How does an antibody grip a surface made of charged side chains, a glutamine, exposed backbone and only a few greasy groups? Polar atoms give up water when they are buried, so they need new partners, while nonpolar atoms need a close fit. That is the problem at this site on a cupin domain-containing protein from Campylobacter.

The target sequence: MEVGVKEYQKGDYEQKHHHKITTEITLIVRGRVKMNGVEYQKGDIIVIEPNEASDFEALEDTISVVVKMPCVLDDKYLGEAK

The starting antibody Fv: VH: QVQLQESGPGLVAPSQSLSITCTVSGFSLSNYDVNWVRQPPGKGLEWLGMILSDLPPAYNSALKSRLSISKDNSKSQVFLKMNSLHTDDTARYYCARRFSRYLKYWGQGTTVTVSS VL: DIVLTQSPASLSASVGETVTITCRASGNINNELAWYQQKQGKSPQLLVYYADELLDGVPSRFSGSGSGTQYSLKINSLQPDDFGSYYCQHEDESITFGGGTKLEIK

Modelled complex:
């Protein structure tokens, strides 16, 4: 399991990607974001399953906590799963 | 202050290779993608590709066989290489960084002329 | 791949006029469209993102609109500084630009 705290400025963007093994769980601690065209705010938890693609945009200054379960090296791939 | 600056060869002969360096400041290449865009004289903008912060480069499919994008995070430099140049590759070449999905921060561009 | 078609390709107008430039996408892009201004000899400058959101510092006489596959940039009360070329842009996994619209002084 891996846990990270991330800080973003308004307009920061993470390109659409997917994992093949890891479940990615994102908690919005402060701010507002858009993931897969949906807006989320403080207190929201977003679960991205293996082979589910996601992007991430900070709509304002944002702090998030990201949990990756399990922690797998080199399990990040650009775009949609095929 | 986010800044990008291109440096290229100016004049290159046909069939040779083009190498352009984009030097960045005010942000880390480990955290942000950098895009390459060109503009032939009197024509529109053409996206060439991007180098992602933590993934392999993506390329314009029409040019992919001739393009290579790489970077050196410690030097804050992104490199564009294009092989097998044609006179049609004469253009102003830009590097740019995004705000959201959109290119907010641009270098001034560097002109490359492909001529014998 | 999305193709963006701009019209008109060129446009002449006088200072003080209102003009509209259009961008048509080959498929639904869900308002994920930007507009850029490029003055002669300069780098492109982002004006509008998400179809209708003005970047900070862009004059309010610029406005974007549209949805689905049809988008427009409107410039009210043209100023001398507004003449140049305009491009629309979309990104999915790759970036696509429209062909551009050259706005010239009449």
């Amino acid at each position: 399991m891996e846990v990270g705290v991330k800080e973003y400025q308004k307009g920061d963007y993470e390109q659409k990607h997917h994992h093949k093994i890891t479940t990615e769980i994102t908690l919005i601690v402060r701010g507002r974001v858009k993931m897969n065209g949906v807006e989320y705010q403080k207190g929201d938890i977003i679960v991205i399953e293996p082979n589910e693609a996601s992007d991430f945009e900070a709509l304002e200054d944002t702090i998030s906590v990201v949990v990756k379960m399990p922690c797998v090296l080199d399990d990040k791939y650009l775009g949609e799963a095929k | 202050q986010v800044q990008l600056q291109e440096s290229g060869p100016g004049l290159v002969a046909p069939s040779q290779s083009l190498s352009i360096t984009c030097t960045v400041s005010g942000f880390s290449l480990s955290n942000y993608d950098v895009n390459w865009v060109r503009q032939p004289p009197g024509k529109g903008l053409e996206w060439l590709g991007m180098i992602l912060s933590d993934l392999p480069p993506a390329y314009n499919s029409a040019l992919k066989s001739r393009l290579s994008i790489s970077k050196d995070n410690s030097k804050s430099q992104v490199f564009l290489k294009m092989n097998s140049l044609h006179t049609d590759d004469t253009a102003r070449y830009y590097c740019a960084r995004r705000f959201s999905r959109y290119l907010k921060y641009w270098g001034q561009g560097t002109t490359v002329t492909v001529s014998s | 791949d999305i193709v963006l078609t701009q019209s008109p390709a060129s446009l002449s107008a006088s200072v003080g006029e209102t003009v509209t430039i259009t961008c048509r996408a080959s498929g639904n892009i869900n308002n994920e469209l930007a507009w850029y201004q490029q003055k002669q000899g300069k780098s492109p400058q982002l004006l509008v993102y998400y179809a209708d959101e003005l970047l900070d510092g862009v004059p309010s006489r610029f406005s974007g609109s549209g949805s689905g596959t049809q988008y427009s940039l409107k410039i009210n009360s043209l100023q001398p500084d507004d003449f140049g070329s305009y491009y629309c842009q979309h990104e999915d996994e790759s970036i696509t630009f429209g062909g551009g619209t050259k706005l010239e002084i009449k």

The site combines strand residues Gly11, Asp12, Tyr13 and Glu57 with loop residues including Gln15, Lys16, Asp55 and the stretch from Lys76 to Gly79. Antibody residues carry H: or L: for the heavy or light chain, target residues have no prefix, and numbering is sequential along each chain.

All structures and outcomes here are computed from models of the interface, not measured. Each trial modifies the best design so far, called the template, and is compared with it.

## Trial 1: A longer acid

What does H:Asp33Glu do in CDR-H1? It ranks far worse. The original aspartate only grazes Gln15, and the glutamate variant yields no reliable binding pose. Since the charge is unchanged, the extra methylene may simply not fit, though such a faint contact explains little.

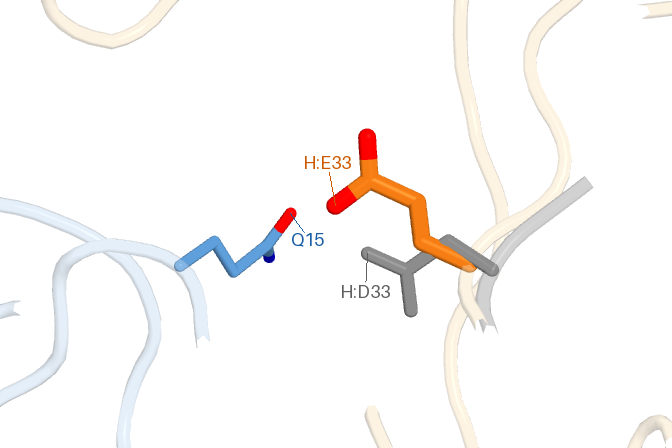
H:Asp33Glu beside Gln15, with the old side chain in gray, the new one in orange and target residues in blue. Only one of the repeated predictions is pictured each time, with dashes for its possible hydrogen bonds; a bond that most other predictions lack is treated as absent in the text.

## Trial 2: A double ring

How does H:Phe99Trp fare in CDR-H3? The variant is a poorer predicted binder. Phenylalanine lies against Gly11, whose lack of a side chain lets a ring approach the backbone. With tryptophan the complex cannot be modelled with confidence, perhaps because the indole is too broad.

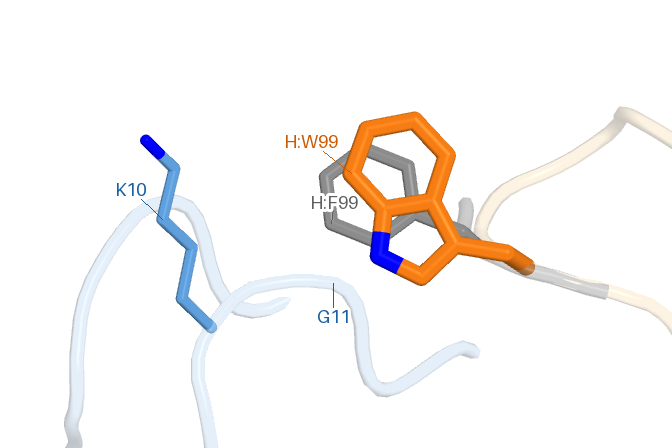
H:Phe99Trp with target Lys10 and Gly11.

## Trial 3: Trading charge for a ring

What follows from H:Arg101Trp, also in CDR-H3? It underperforms badly in silico. Arginine rests against Tyr13, hydrogen-bonds to it and forms a salt bridge with Asp55. The variant has no dependable pose to inspect, but tryptophan lacks both the charge and the flexibility that plausibly suit this spot.

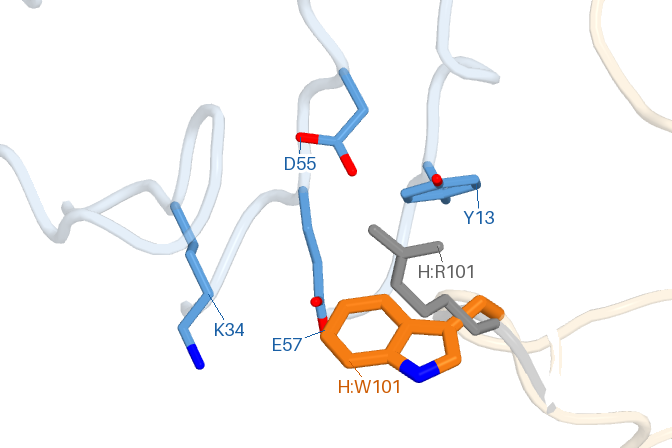
H:Arg101Trp laid onto the earlier design's pose, with Tyr13, Lys34, Asp55 and Glu57.

## Trial 4: A small polar ring

Can H:Phe99His serve over Gly11? It is far inferior by the score. The phenylalanine contact gives way to an uncertain binding arrangement. Histidine is smaller and more polar, so together with the tryptophan result this suggests that the position wants a ring of particular size and character.

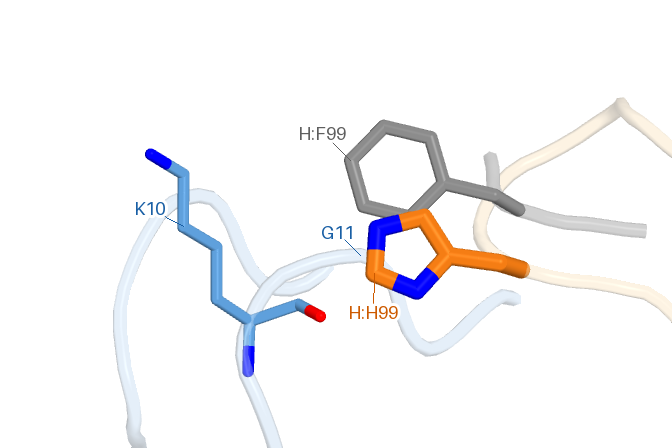
H:Phe99His with target Lys10 and Gly11.

## Trial 5: An amide in CDR-H2

What happens with H:Leu55Gln? The design ranks much worse. Leucine nestles against Lys76, Tyr77 and Leu78, which offer a hydrocarbon stem, a ring and a branched nonpolar side chain. No trustworthy pose emerges for glutamine, whose amide probably gains too little here to pay for leaving water.

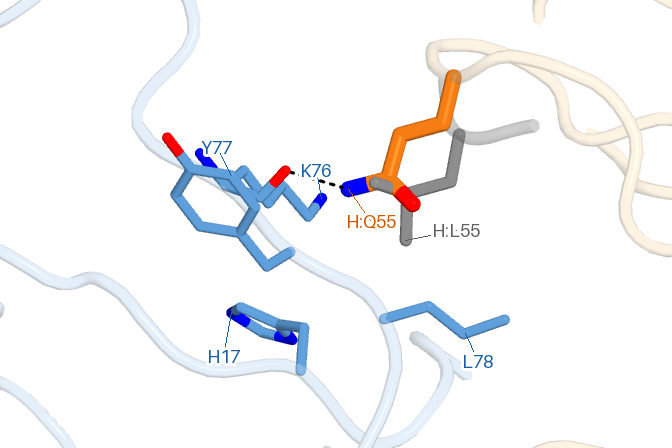
H:Leu55Gln with His17, Lys76, Tyr77 and Leu78.

## Trial 6: A cation in CDR-L2

How does L:Tyr50Arg compare? It ranks about level, so the template stays. Tyrosine leans on Glu57 and hydrogen-bonds to it, whereas arginine forms a salt bridge with it. Another salt bridge appears between L:Glu32 and Lys34. The new charge pairs seem only to offset what tyrosine supplied.

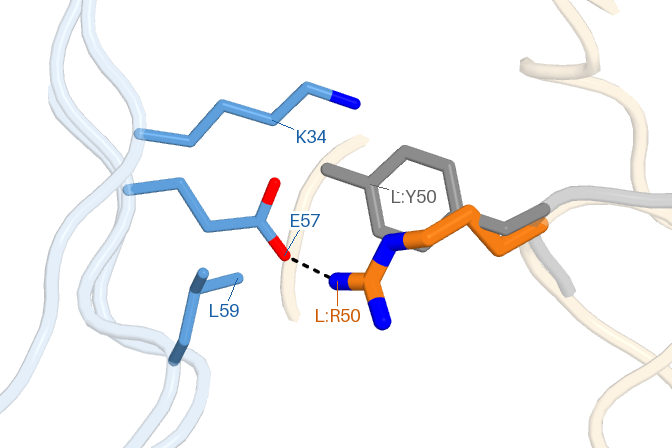
L:Tyr50Arg with Lys34, Glu57 and Leu59.

## Trial 7: Two neighbors in CDR-H3

What comes of H:Ser100Ile + H:Arg101Lys? The pair makes little difference by the score and is not kept. Isoleucine preserves serine's backbone-to-backbone hydrogen bond with Gly11, and trades the hydrogen bond to Glu57 for close contact with both residues. Lysine still lies against Tyr13 but loses arginine's hydrogen bond and the Asp55 salt bridge. Gains and losses may cancel, or neither substitution may matter much.

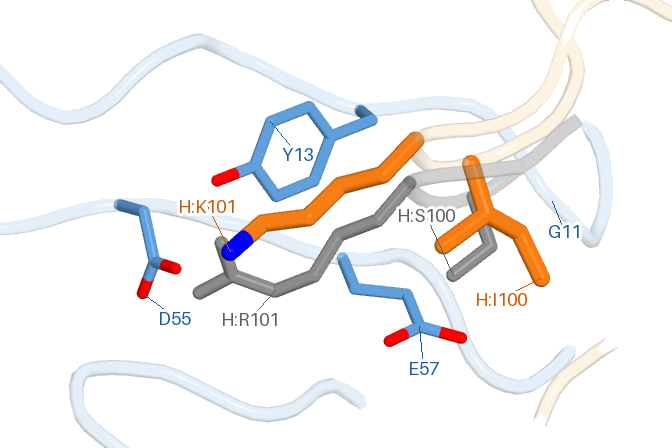
H:Ser100Ile + H:Arg101Lys with Gly11, Tyr13, Asp55 and Glu57.

## Trial 8: Removing a charge in CDR-L1

Does L:Glu32Val matter? It outperforms the template in silico and takes its place. Neither side chain touches the target consistently, but L:Glu93 gains a hydrogen bond to Gln15 involving backbone. The benefit is presumably indirect: removing one acid from an acidic set of light-chain loops may let them settle differently.

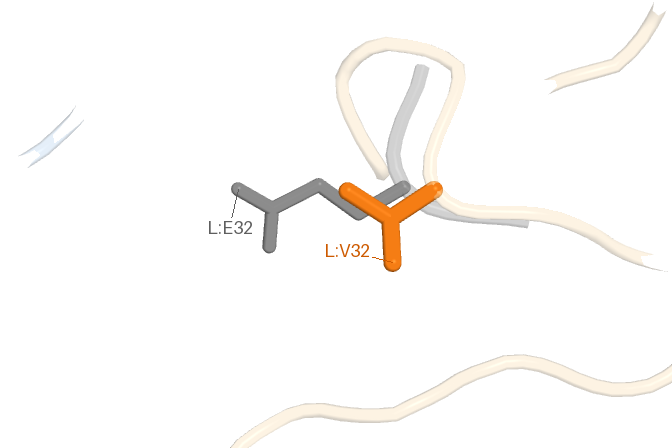
L:Glu32Val, with no target residue close enough to draw.

## Trial 9: Two heavy-chain loops

How about H:Tyr32Leu + H:Leu55Pro? This is a much poorer predicted binder. Tyrosine sits against Asp12 and hydrogen-bonds to it, while the original leucine covers Lys76 through Leu78. Neither replacement holds a lasting target contact, and the salt bridge from H:Asp54 to Lys76 disappears too. Proline may distort CDR-H2, but the blame cannot be divided between the two substitutions.

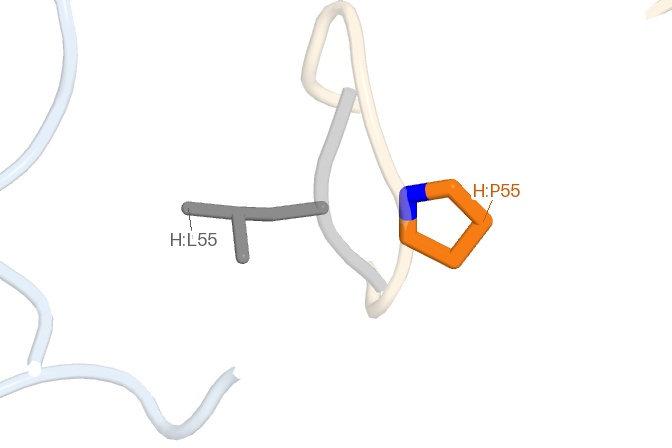
H:Leu55Pro, with the old binder laid onto the new pose and no target residue close enough to draw.

## Trial 10: A hydrocarbon beside Glu57

What is the effect of L:Tyr50Leu? It is inferior by the score. Tyrosine's hydrogen bond and snug fit with Glu57 shrink to a glancing touch. Because arginine is tolerated here, the likely requirement is a side chain that reaches the carboxylate and offers it a polar partner.

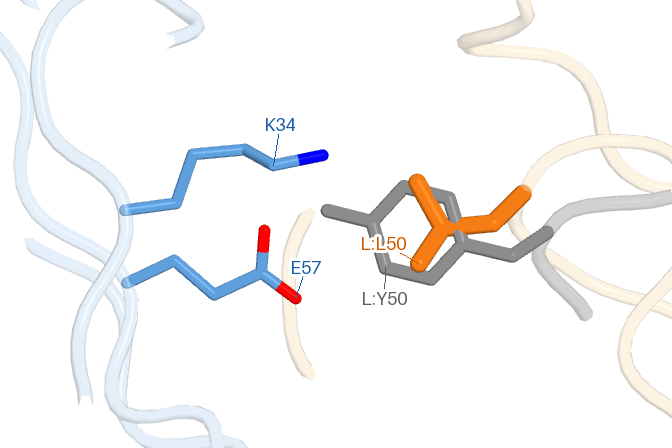
L:Tyr50Leu with Lys34 and Glu57.

## Trial 11: A ring on each chain

Where does H:Leu52Phe + L:Glu93His land? It ranks better and becomes the template. In CDR-H2, phenylalanine touches Gln15 and Leu78 just as leucine does, possibly filling the space more fully. In CDR-L3, glutamate has a backbone hydrogen bond to Gln15 and, in the outgoing template, a salt bridge with Lys16. Histidine also hydrogen-bonds to Gln15 and rests against Lys16 without the charge pair. This trial alone cannot credit either substitution.

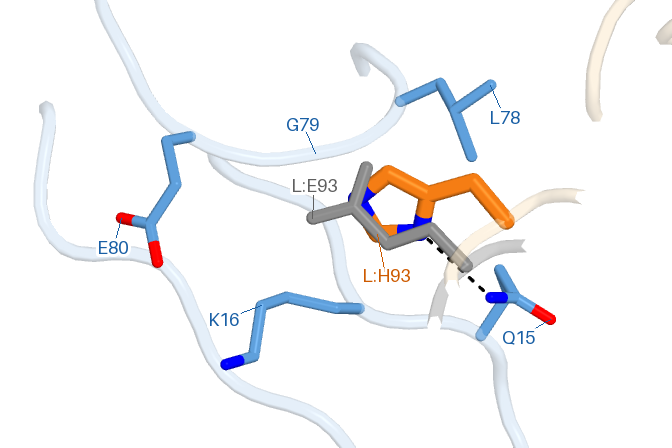
L:Glu93His with Gln15, Lys16, Leu78, Gly79 and Glu80.

## Trial 12: Both CDR3 loops

What does H:Arg101Tyr + L:Glu91Thr bring? The variant underperforms by a wide margin in silico. Arginine by now only lies against Tyr13, and tyrosine does the same. The shorter threonine loses glutamate's hydrogen bond to Gln15, and L:His93 lets go of both Gln15 and Lys16. The visible damage centers on the light chain, but tryptophan also fares badly at H:101, so either substitution could be responsible.

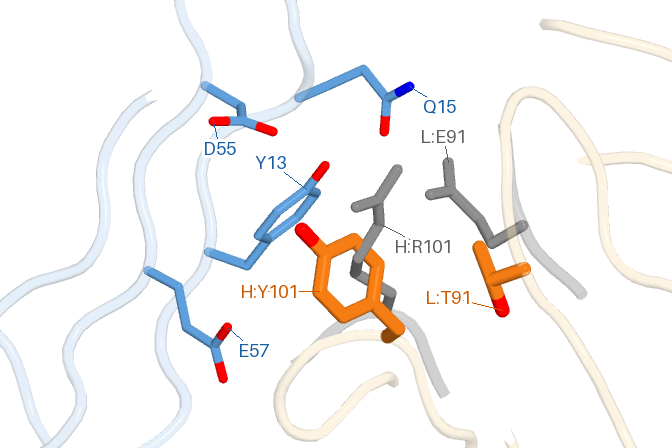
H:Arg101Tyr + L:Glu91Thr with Tyr13, Gln15, Asp55 and Glu57.

## Trial 13: Adding a hydroxyl

Does H:Phe99Tyr change the picture? It ties with the template, which is retained. Both rings lie against Gly11, and the hydroxyl finds no new target partner. Set beside tryptophan and histidine, this points to a single six-membered ring as the feature that counts.

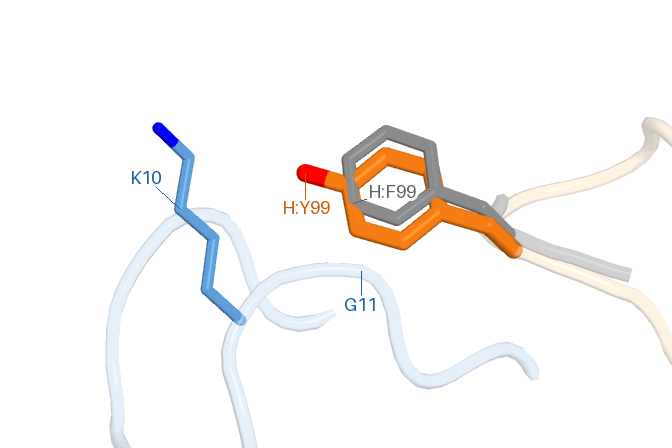
H:Phe99Tyr with target Lys10 and Gly11.

## Trial 14: Removing a hydroxyl

How does H:Tyr102Phe perform in CDR-H3? It is superior by the score and is carried forward. Neither residue makes a persistent contact with the target, so the contacts do not explain the gain. An effect on how the loop sits within the antibody is one possibility.

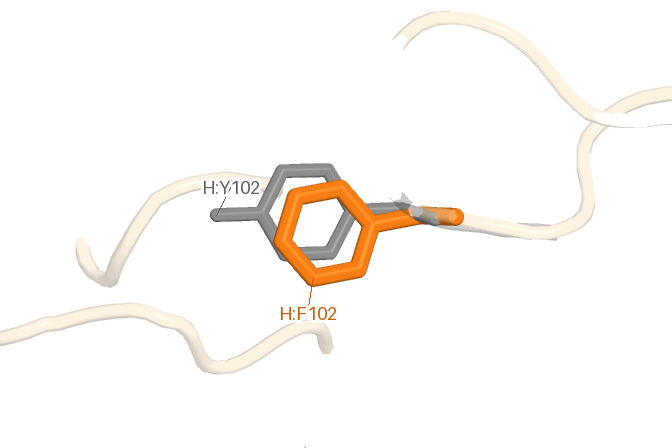
H:Tyr102Phe, with no target residue close enough to draw.

## Trial 15: An acid beside Lys16

What if L:His93Glu restores the original residue? The ranking is essentially unchanged, and histidine stays. Glutamate keeps the contact with Lys16, without a salt bridge, and loses the hydrogen bond to Gln15. That indifference suggests H:Leu52Phe supplies most of the gain in trial 11, although the template has since acquired H:Phe102.

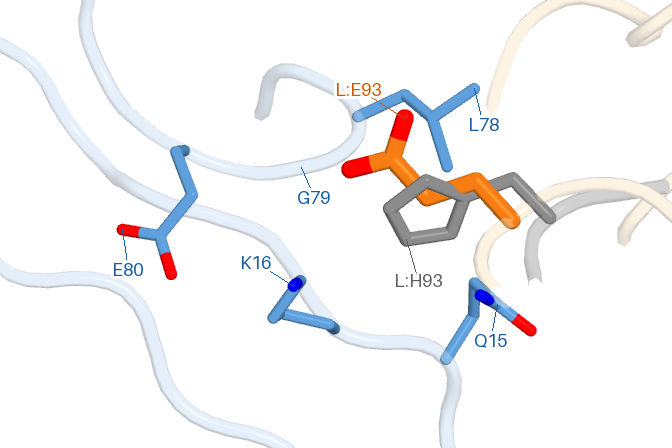
L:His93Glu with Gln15, Lys16, Leu78, Gly79 and Glu80.

## Trial 16: A hydroxyl in a new setting

Does H:Phe99Tyr behave differently alongside H:Phe102? Again it ranks on a par with the template and is not adopted. Phenylalanine now touches Lys10 as well as Gly11, and tyrosine matches both contacts. The hydroxyl appears to be tolerated without adding anything.

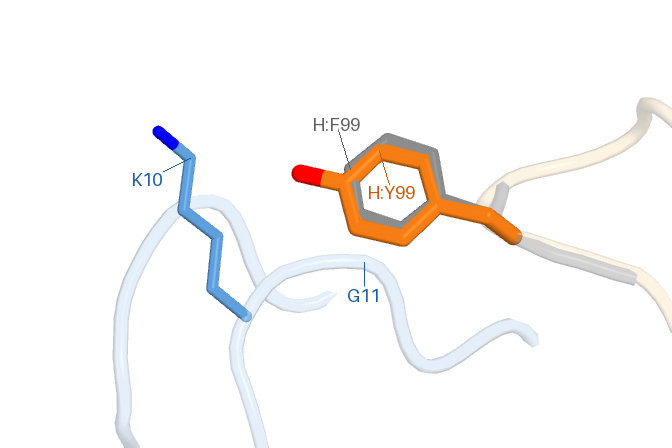
H:Phe99Tyr with target Lys10 and Gly11.

## What this target wants

The best design combines H:Leu52Phe + H:Tyr102Phe + L:Glu32Val + L:Glu93His. It is a far better predicted binder than the starting antibody, and its interface is modelled with confidence.

Its sequence: VH: QVQLQESGPGLVAPSQSLSITCTVSGFSLSNYDVNWVRQPPGKGLEWLGMIFSDLPPAYNSALKSRLSISKDNSKSQVFLKMNSLHTDDTARYYCARRFSRFLKYWGQGTTVTVSS VL: DIVLTQSPASLSASVGETVTITCRASGNINNVLAWYQQKQGKSPQLLVYYADELLDGVPSRFSGSGSGTQYSLKINSLQPDDFGSYYCQHEDHSITFGGGTKLEIK

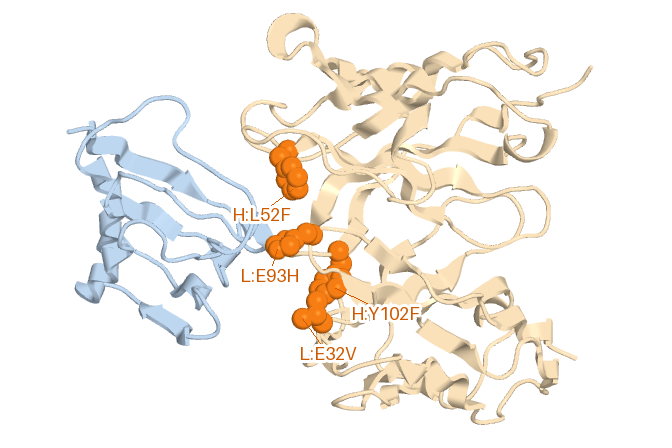
The whole final complex, with the target in pale blue, the binder in pale orange and side chains that differ from the start as orange spheres.

Along the target's strand, the predictions favor phenylalanine or tyrosine at H:99 over Lys10 and Gly11, a backbone hydrogen bond from H:100 to Gly11, and a flexible cation at H:101 against Tyr13. Glu57 is best served by a long hydrogen-bond donor at L:50, either tyrosine or arginine. H:Tyr32 supplies the partner for Asp12.

Against the target's loops, they favor nonpolar side chains in CDR-H2: leucine at H:55 and probably phenylalanine at H:52, with H:Asp54 pairing with Lys76. Gln15 takes hydrogen bonds from H:Arg98, L:Glu91 and L:His93, though the histidine is replaceable. Away from direct contact, the less polar L:Val32 and H:Phe102 both help in the models.

The predictions argue against glutamate at H:33, tryptophan or histidine at H:99, glutamine at H:55, tryptophan at H:101 and leucine at L:50. They also disfavor H:Tyr32Leu + H:Leu55Pro and H:Arg101Tyr + L:Glu91Thr, each judged only as a pair. Extra salt bridges bring no automatic reward, so the computed preference is to preserve the close-fitting core and refine the residues around it.